# Nanobody mutations against a cupin mannose-6-phosphate isomerase

The target is a cupin-superfamily mannose-6-phosphate isomerase from Actinomycetota.

Target sequence: MSTESSIELIEQDTLPGADFEGYLHGSTVSVMFERFDRDGVGPRLHRHPYTETFVLRSGRALFRVGDDEVVAVGGQILVAPAGTPHKFTVIGPEVYEALHVHANDRFVTEWLE

Starting nanobody, numbered sequentially along the chain: QLQLVETGGGLVKPGGSLRLSCVVSGFTISNFGMAWVRQAPGKELEWVSDINTGSGNTYYADSVKGRFTISTDNAKNTLYLQMSSLKPEDTAVYYCARAKPRMPNAYDNWGQGTQVTVSS

The two are predicted to dock like this:
């Protein structure tokens, strides 16, 4: 039996890495769903050919975006412009939860470290 | 609920061997990067080894190359670290950690750790 629908309803747990790449689902954006519960963790320095928007739901992290540093907390939104090297480091003990929205239908990352 | 449980730690003499196991439930390890990360007393976390479970490629810190071997048994959803030629400097709590393939070093889930002590 097949089910046809004009909408896409997706169980996040069925996605690779539990992340969403829009090109597989008729969307123009991609989202990483991040949860970090350890102080000091975070990605290496990198950049994207598109804007990345960090929608912080809880917790705290130190962000380096270009030459700027800022501590962002739950309830804030931080934007890393296209082509700008960035990284972040989680500051505990509160759990960092965020949606990292990539302005592209798939993830493209240039690692600088 | 996600769970990573490390076992296999203990007290061992220099030159000895141990095999650590990390039994995983709540996710399929072949969909993620899996790593061993250790912390010696008073030190920062130190990445030890990781495995790309899709490709099977393995990577090691210089301090453990040739002595440690990371592997998986995907049917048992289990990660292993075979440690040989152990040194006192290897004394640490060893954690099994998960990272998304696209986010190296960004460990989003951890076990509780298993103590390895290398001492005469």
């Amino acid at each position: 039996m097949s089910t046809e629908s004009s909408i896409e309803l997706i169980e996040q747990d069925t996605l690779p890495g539990a992340d969403f790449e829009g090109y597989l689902h008729g969307s123009t954006v991609s989202v990483m769903f991040e949860r970090f519960d350890r102080d000091g963790v975070g990605p290496r320095l990198h950049r994207h050919p598109y804007t990345e928007t960090f929608v912080l739901r809880s917790g705290r992290a130190l962000f380096r975006v270009g030459d700027d540093e800022v501590v962002a907390v739950g309830g804030q939104i931080l934007v890393a412009p296209a082509g700008t090297p960035h990284k972040f480091t989680v500051i505990g003990p509160e759990v960092y939860e965020a949606l990292h929205v990539h302005a592209n239908d798939r993830f493209v990352t240039e690692w600088l470290e | 609920q996600l769970q990573l449980v490390e076992t296999g730690g203990g007290l061992v003499k220099p030159g000895g061997s141990l095999r650590l196991s990390c039994v995983v439930s709540g996710f399929t390890i072949s969909n993620f990067g899996m790593a061993w990360v250790r912390q010696a007393p008073g030190k920062e976390l130190e990445w030890v080894s990781d495995i790309n479970t899709g490709s099977g490629n393995t990577y090691y810190a210089d301090s453990v190359k040739g002595r440690f071997t990371i592997s998986t048994d995907n049917a048992k959803n289990t990660l292993y670290l075979q440690m040989s030629s152990l040194k006192p400097e290897d004394t640490a709590v060893y954690y099994c950690a998960r990272a998304k393939p696209r986010m190296p070093n960004a460990y989003d889930n951890w076990g509780q750790g298993t103590q390895v002590t290398v001492s005469s």

Every statement about binding rests on a predicted interface, so structures and outcomes alike are computed, not measured.

## CDR3 and the CDR1 phenylalanine

What does F32L+P104A+D108I do to the starting design?

The calculation strongly disfavors it. In the parent sequence, binder Phe32 rests on target Gly17, Pro104 on target Arg44 and Trp111, and Asp108 on target Phe36. With an aromatic ring, a rigid proline and a charge all removed, the variant cannot be placed reliably, and no single mutation can be blamed.

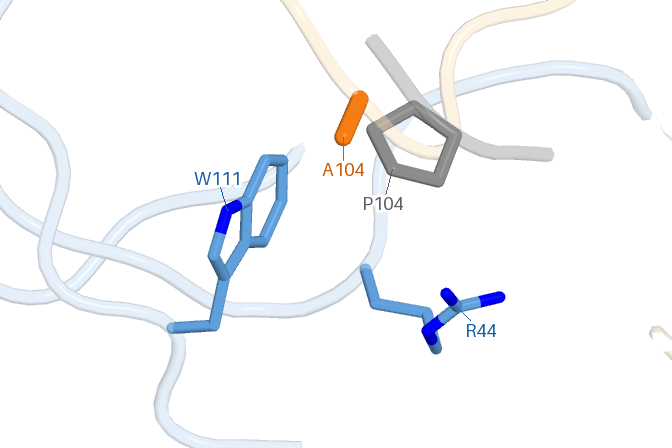
P104A is shown near target Arg44 and Trp111, with the old side chain gray, the new one orange and target residues blue. Throughout, dashed lines are the polar contacts of just the one model drawn; the text follows the consensus of the predictions, so the two can differ.

How does K100H+M103Y+D108L fare?

It brings a large predicted loss. Binder Lys100 forms salt bridges with target Asp19 and Glu34, Met103 lies against target Met32, Pro43 and Phe88, and Asp108 meets target Phe36. The variant has no dependable binding geometry. A mostly neutral histidine may replace lysine poorly, though the other mutations could also contribute.

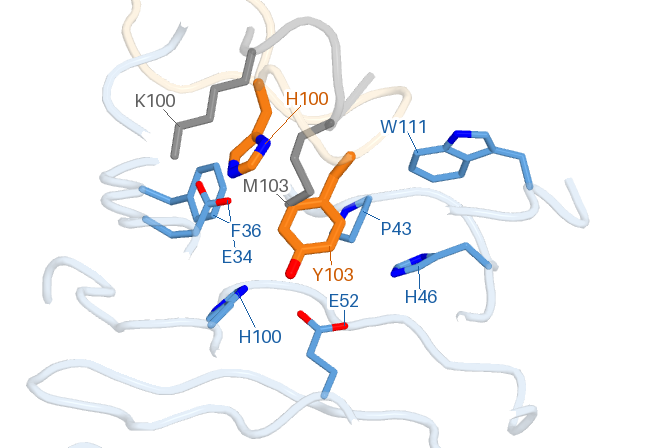
M103Y and K100H are overlaid on the parent pose near target Glu34, Phe36 and Pro43.

What about F32Q+K100P+D108E?

The predicted effect is strongly negative. The parent's contacts with target Gly17, Asp19, Glu34 and Phe36 give way to an uncertain placement. Proline lacks lysine's charge and restricts the backbone, but its effect is not isolated here.

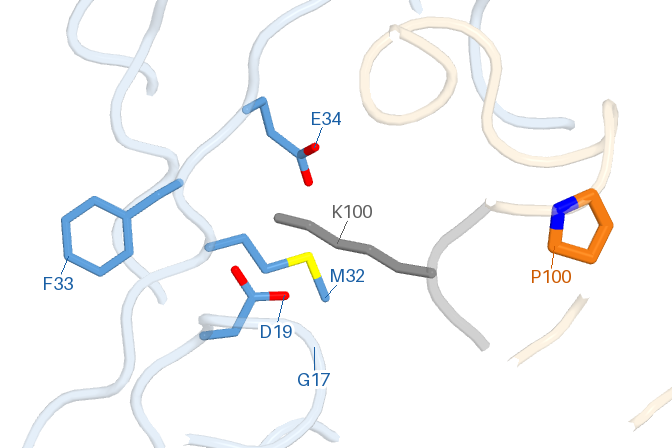
K100P is overlaid on the parent pose beside target Asp19, Phe33 and Glu34.

What happens with K100Q alone?

It is computed to be highly unfavorable. Binder Lys100 pairs with both target acids and hydrogen-bonds to the backbone of target Phe33, whereas the glutamine variant yields no trustworthy complex. Glutamine is polar but neutral, so the positive charge probably matters, consistent with the histidine and proline variants.

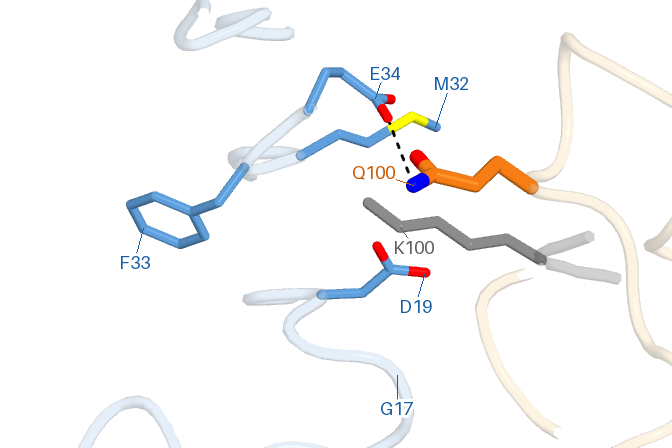
K100Q is shown with target Asp19, Phe33 and Glu34.

How does R102N+Y107E compare with the parent sequence?

The calculation disfavors it heavily. Binder Arg102 forms a salt bridge with target Glu21 and lies along target Met32 and Phe107, while binder Tyr107 only grazes target Phe36 and Val41. No clear pose emerges afterward. Losing arginine's reach and charge is one plausible cause, and the added acid is another.

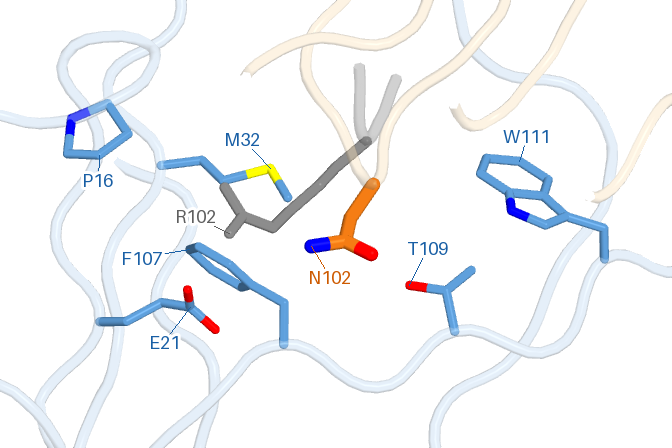
R102N is shown with target Glu21, Met32 and Phe107.

What follows from R102M+P104H?

A large predicted loss follows, so the start remains the parent sequence. Methionine is long but cannot form the salt bridge to target Glu21, and histidine replaces the compact proline against target Arg44 and Trp111. Either change could account for the variant's unreliable placement.

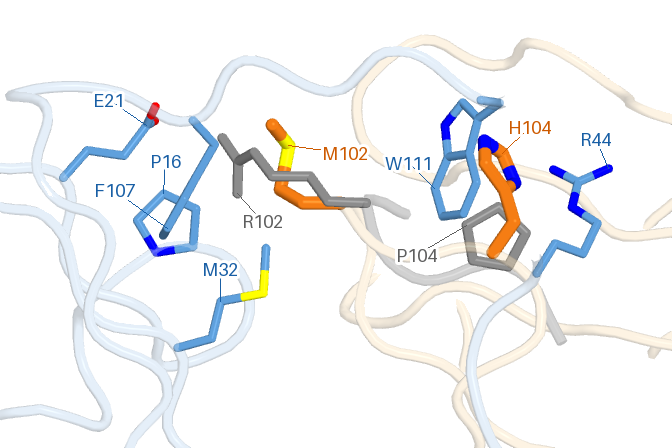
R102M and P104H are shown with target Glu21, Met32, Arg44 and Trp111.

## CDR1, CDR2 and position 103

What is the effect of T53Y+M103W?

This step is a predicted gain, and both mutations enter the parent sequence. Binder Thr53 in CDR2 has no steady contact, but Tyr53 reaches target Pro16. At binder position 103, tryptophan keeps target Pro43 and exchanges Met32 and Phe88 for Phe36 and Trp111. The larger rings may bury more nonpolar surface, though neither can be credited alone.

Elsewhere, binder Thr28 and Asn31 gain hydrogen bonds to the backbone of target Asp13, and Asn31 meets target Leu15. Binder Ala106 loses touch with target Phe36 and Gly42.

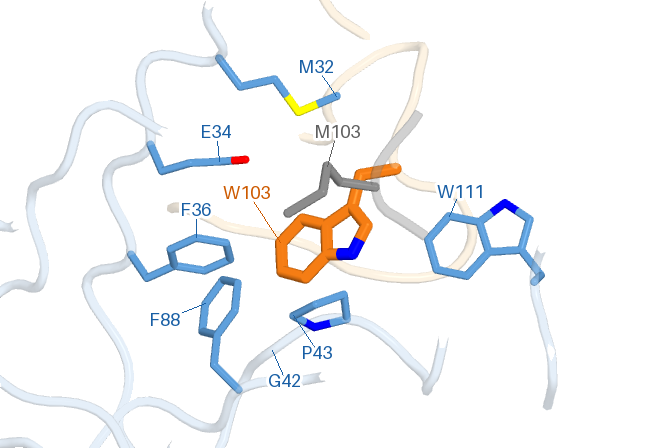
M103W is shown among target Met32, Phe36, Pro43, Phe88 and Trp111.

How does this parent sequence respond to F32S?

The predicted effect is sharply negative. Binder Phe32 covers target Gly17 and Ala18, and with serine the nanobody has no well-defined position. Such small target residues expose a flat stretch of backbone that probably suits a broad ring.

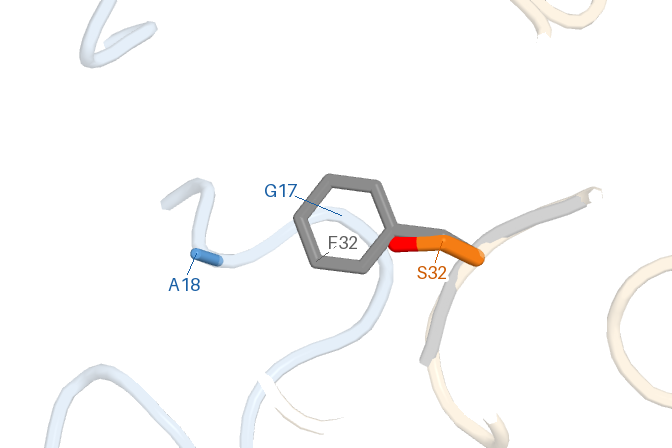
F32S is overlaid on the parent pose beside target Gly17 and Ala18.

What does T28V+Y53H do?

The pair is computed to be very unfavorable. Valine lacks the hydroxyl with which binder Thr28 can bond to the backbone of target Asp13, and histidine offers target Pro16 a smaller, more polar ring than Tyr53. The modelled complex becomes unreliable, and the two effects cannot be separated.

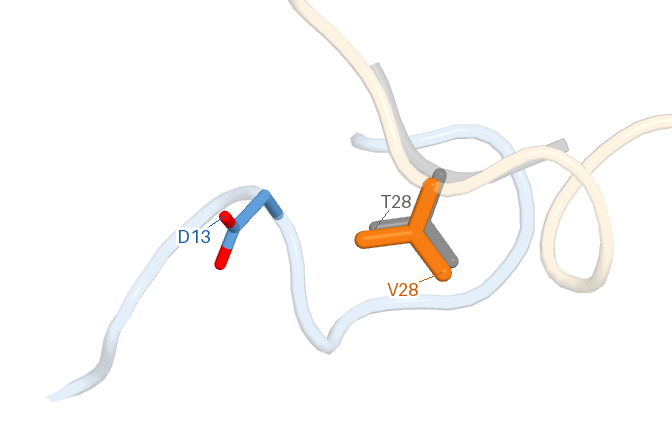
T28V is shown beside target Asp13.

And N31T?

The predicted effect is about neutral, and Asn31 stays. Binder Thr31 gives up the hydrogen bond to target Asp13 and the contact with Pro16, but adds target Thr14 and keeps Leu15. Its backbone hydrogen bond with target Gly17 persists, which may explain the tolerance.

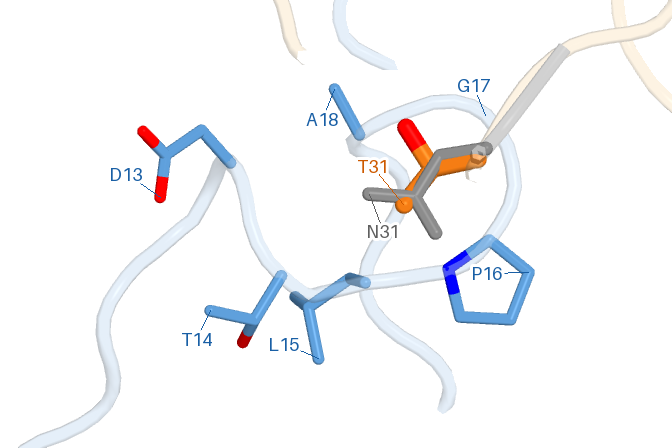
N31T is shown along the target stretch from Asp13 to Ala18.

## The CDR3 tip and position 31

What comes of A106V?

The calculation strongly favors it, and Val106 joins the parent sequence. Binder Ala106 has no steady contact, whereas valine sits against target Phe36 and Gly42. Its two extra methyl groups probably fill a nonpolar gap. Nearby, binder Trp103 gains target Met32 and loses Trp111, and binder Pro101 leaves target Pro16.

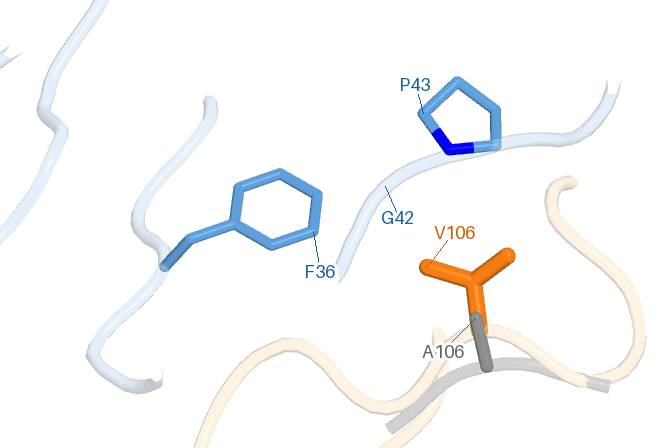
A106V is shown with target Phe36, Gly42 and Pro43.

How does N31V+W103F compare?

It is computed to be unfavorable and is dropped. Binder Phe103 touches the same target residues as Trp103: Met32, Glu34, Phe36, Pro43 and Phe88. Binder Val31 keeps target Leu15 and Gly17 but loses Asp13 and Pro16. Binder Lys100 also stops packing against target Asp19 and moves its hydrogen bond from target Phe33 to Gly17. Thinner CDR1 contact may contribute, but the cause is unresolved.

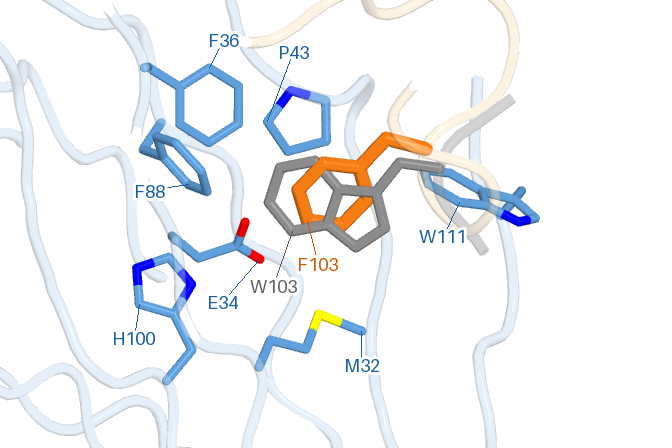
W103F is shown among target Met32, Glu34, Phe36, Pro43 and Phe88.

What happens with R102G?

The result is a large predicted loss. Glycine removes the binder's salt bridge to target Glu21 and its packing against target Met32 and Phe107, and no credible pose remains. Glycine may also loosen the loop, but the asparagine and methionine variants fit a need for arginine's length and charge.

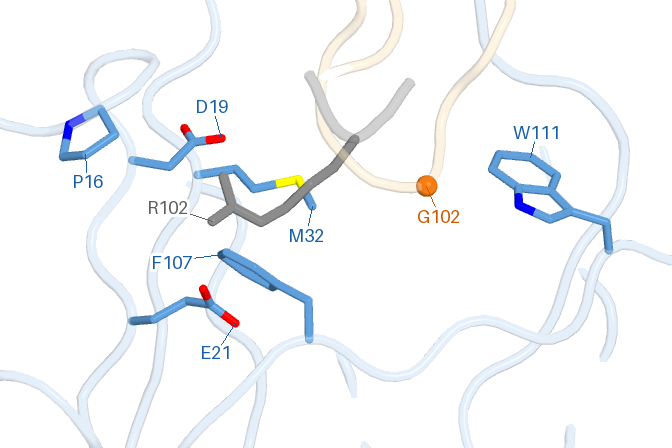
R102G is shown with target Glu21, Met32 and Phe107.

What is the effect of P101L?

The calculation is essentially indifferent, so Pro101 stays. Binder Leu101 keeps target Gly17 and adds Pro16, while Lys100 gains target Phe36 and Trp103 gains target Trp111. These gains may be offset, since binder Asn31 loses packing against target Leu15 and Pro16, as does Lys100 against target Asp19.

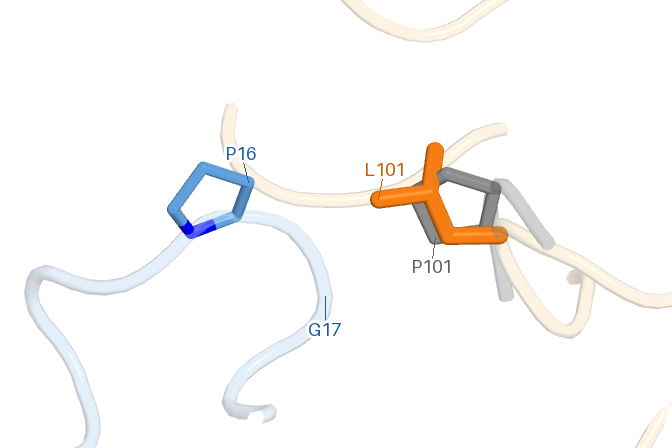
P101L is shown beside target Pro16 and Gly17.

How does N31L+W103M+N105D fare?

The predicted effect is positive, and all three mutations are carried forward. Binder Leu31 trades target Asp13 and Leu15 for Thr14, keeping Pro16 and the backbone bond with Gly17. Binder Met103 retains only target Phe36. Binder Asn105 skims target Arg44, but Asp105 has no steady partner. Binder Lys100 also loses its packing against target Asp19 and its bond to target Phe33. These contacts do not explain the gain.

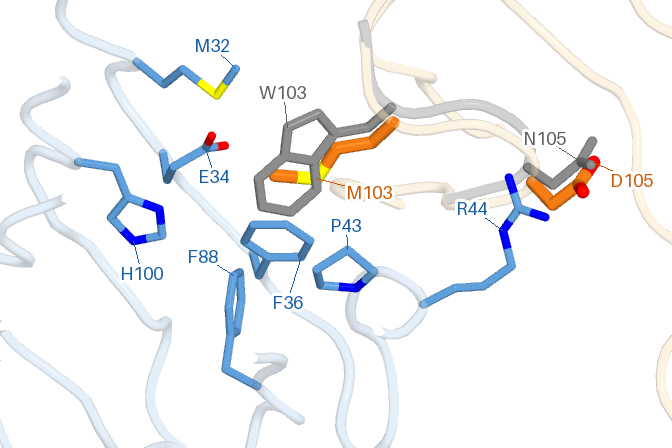
W103M and N105D are shown with target Met32, Phe36, Pro43 and Arg44.

## The CDR3 base and CDR1

What does R98K do?

It is strongly disfavored by the calculation, and Arg98 is kept. Binder Arg98 only brushes target Arg35, and Lys98 makes no steady contact. So small a difference does not explain the loss, although arginine might help support the shape of CDR3.

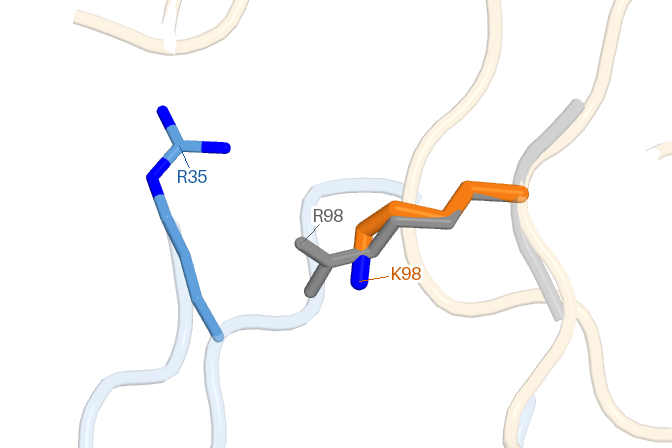
R98K is shown near target Arg35.

What about L31M+F32T?

It gives a large predicted loss and is not kept. Binder Met31 holds target Pro16 and Gly17 but loses Thr14. Binder Thr32 scarcely reaches target Gly17, where Phe32 covers both Gly17 and Ala18. Packing also lapses between binder Lys100 and target Glu34, and between binder Val106 and target Gly42. Given F32S, the missing ring is a likely contributor, though this step does not isolate it.

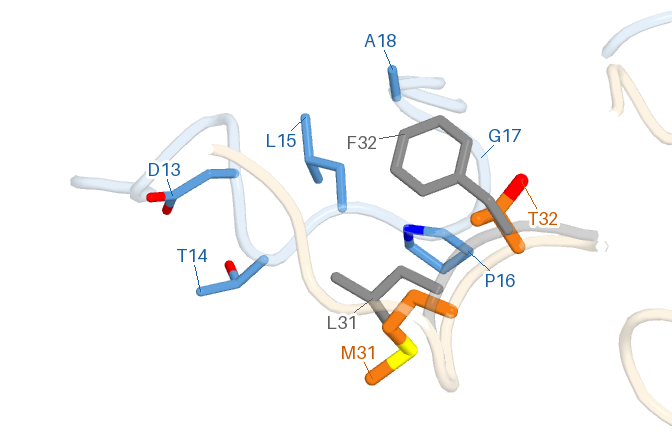
L31M and F32T are shown along the target stretch from Asp13 to Ala18.

## The whole interface

The best design overall is: QLQLVETGGGLVKPGGSLRLSCVVSGFTISLFGMAWVRQAPGKELEWVSDINYGSGNTYYADSVKGRFTISTDNAKNTLYLQMSSLKPEDTAVYYCARAKPRMPDVYDNWGQGTQVTVSS

It carries N31L+T53Y+N105D+A106V, with position 103 back at methionine. The calculation strongly favors it over the start, and its interface is predicted with confidence.

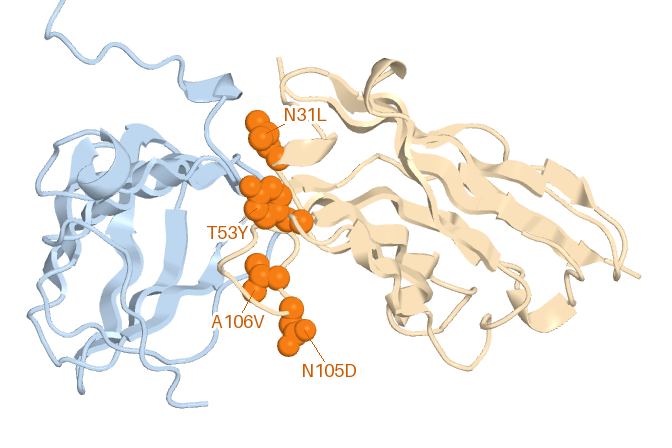
The final complex shows the target in pale blue and the binder in pale orange, with side chains that differ from the start as orange spheres.

The predictions favor two long, positive side chains in the binder's CDR3: Lys100 for target Asp19 and Glu34, and Arg102 for target Glu21, Met32 and Phe107. They also favor an aromatic Phe32 over target Gly17 and Ala18, a branched, nonpolar Val106 against target Phe36 and Gly42, and arginine over lysine at binder position 98.

Support for binder Thr28, Tyr53, Pro104 and Asp108 is less direct, because they change only in combinations. Binder position 31 accepts several side chains while keeping its backbone bond to target Gly17, position 101 accepts proline or leucine, and both methionine and tryptophan at 103 occur in favored designs.

By these predictions, the changes to avoid are neutralizing binder Lys100 or Arg102, shrinking Phe32 or Val106, and assuming that a residue with little target contact, such as Arg98, is free to change.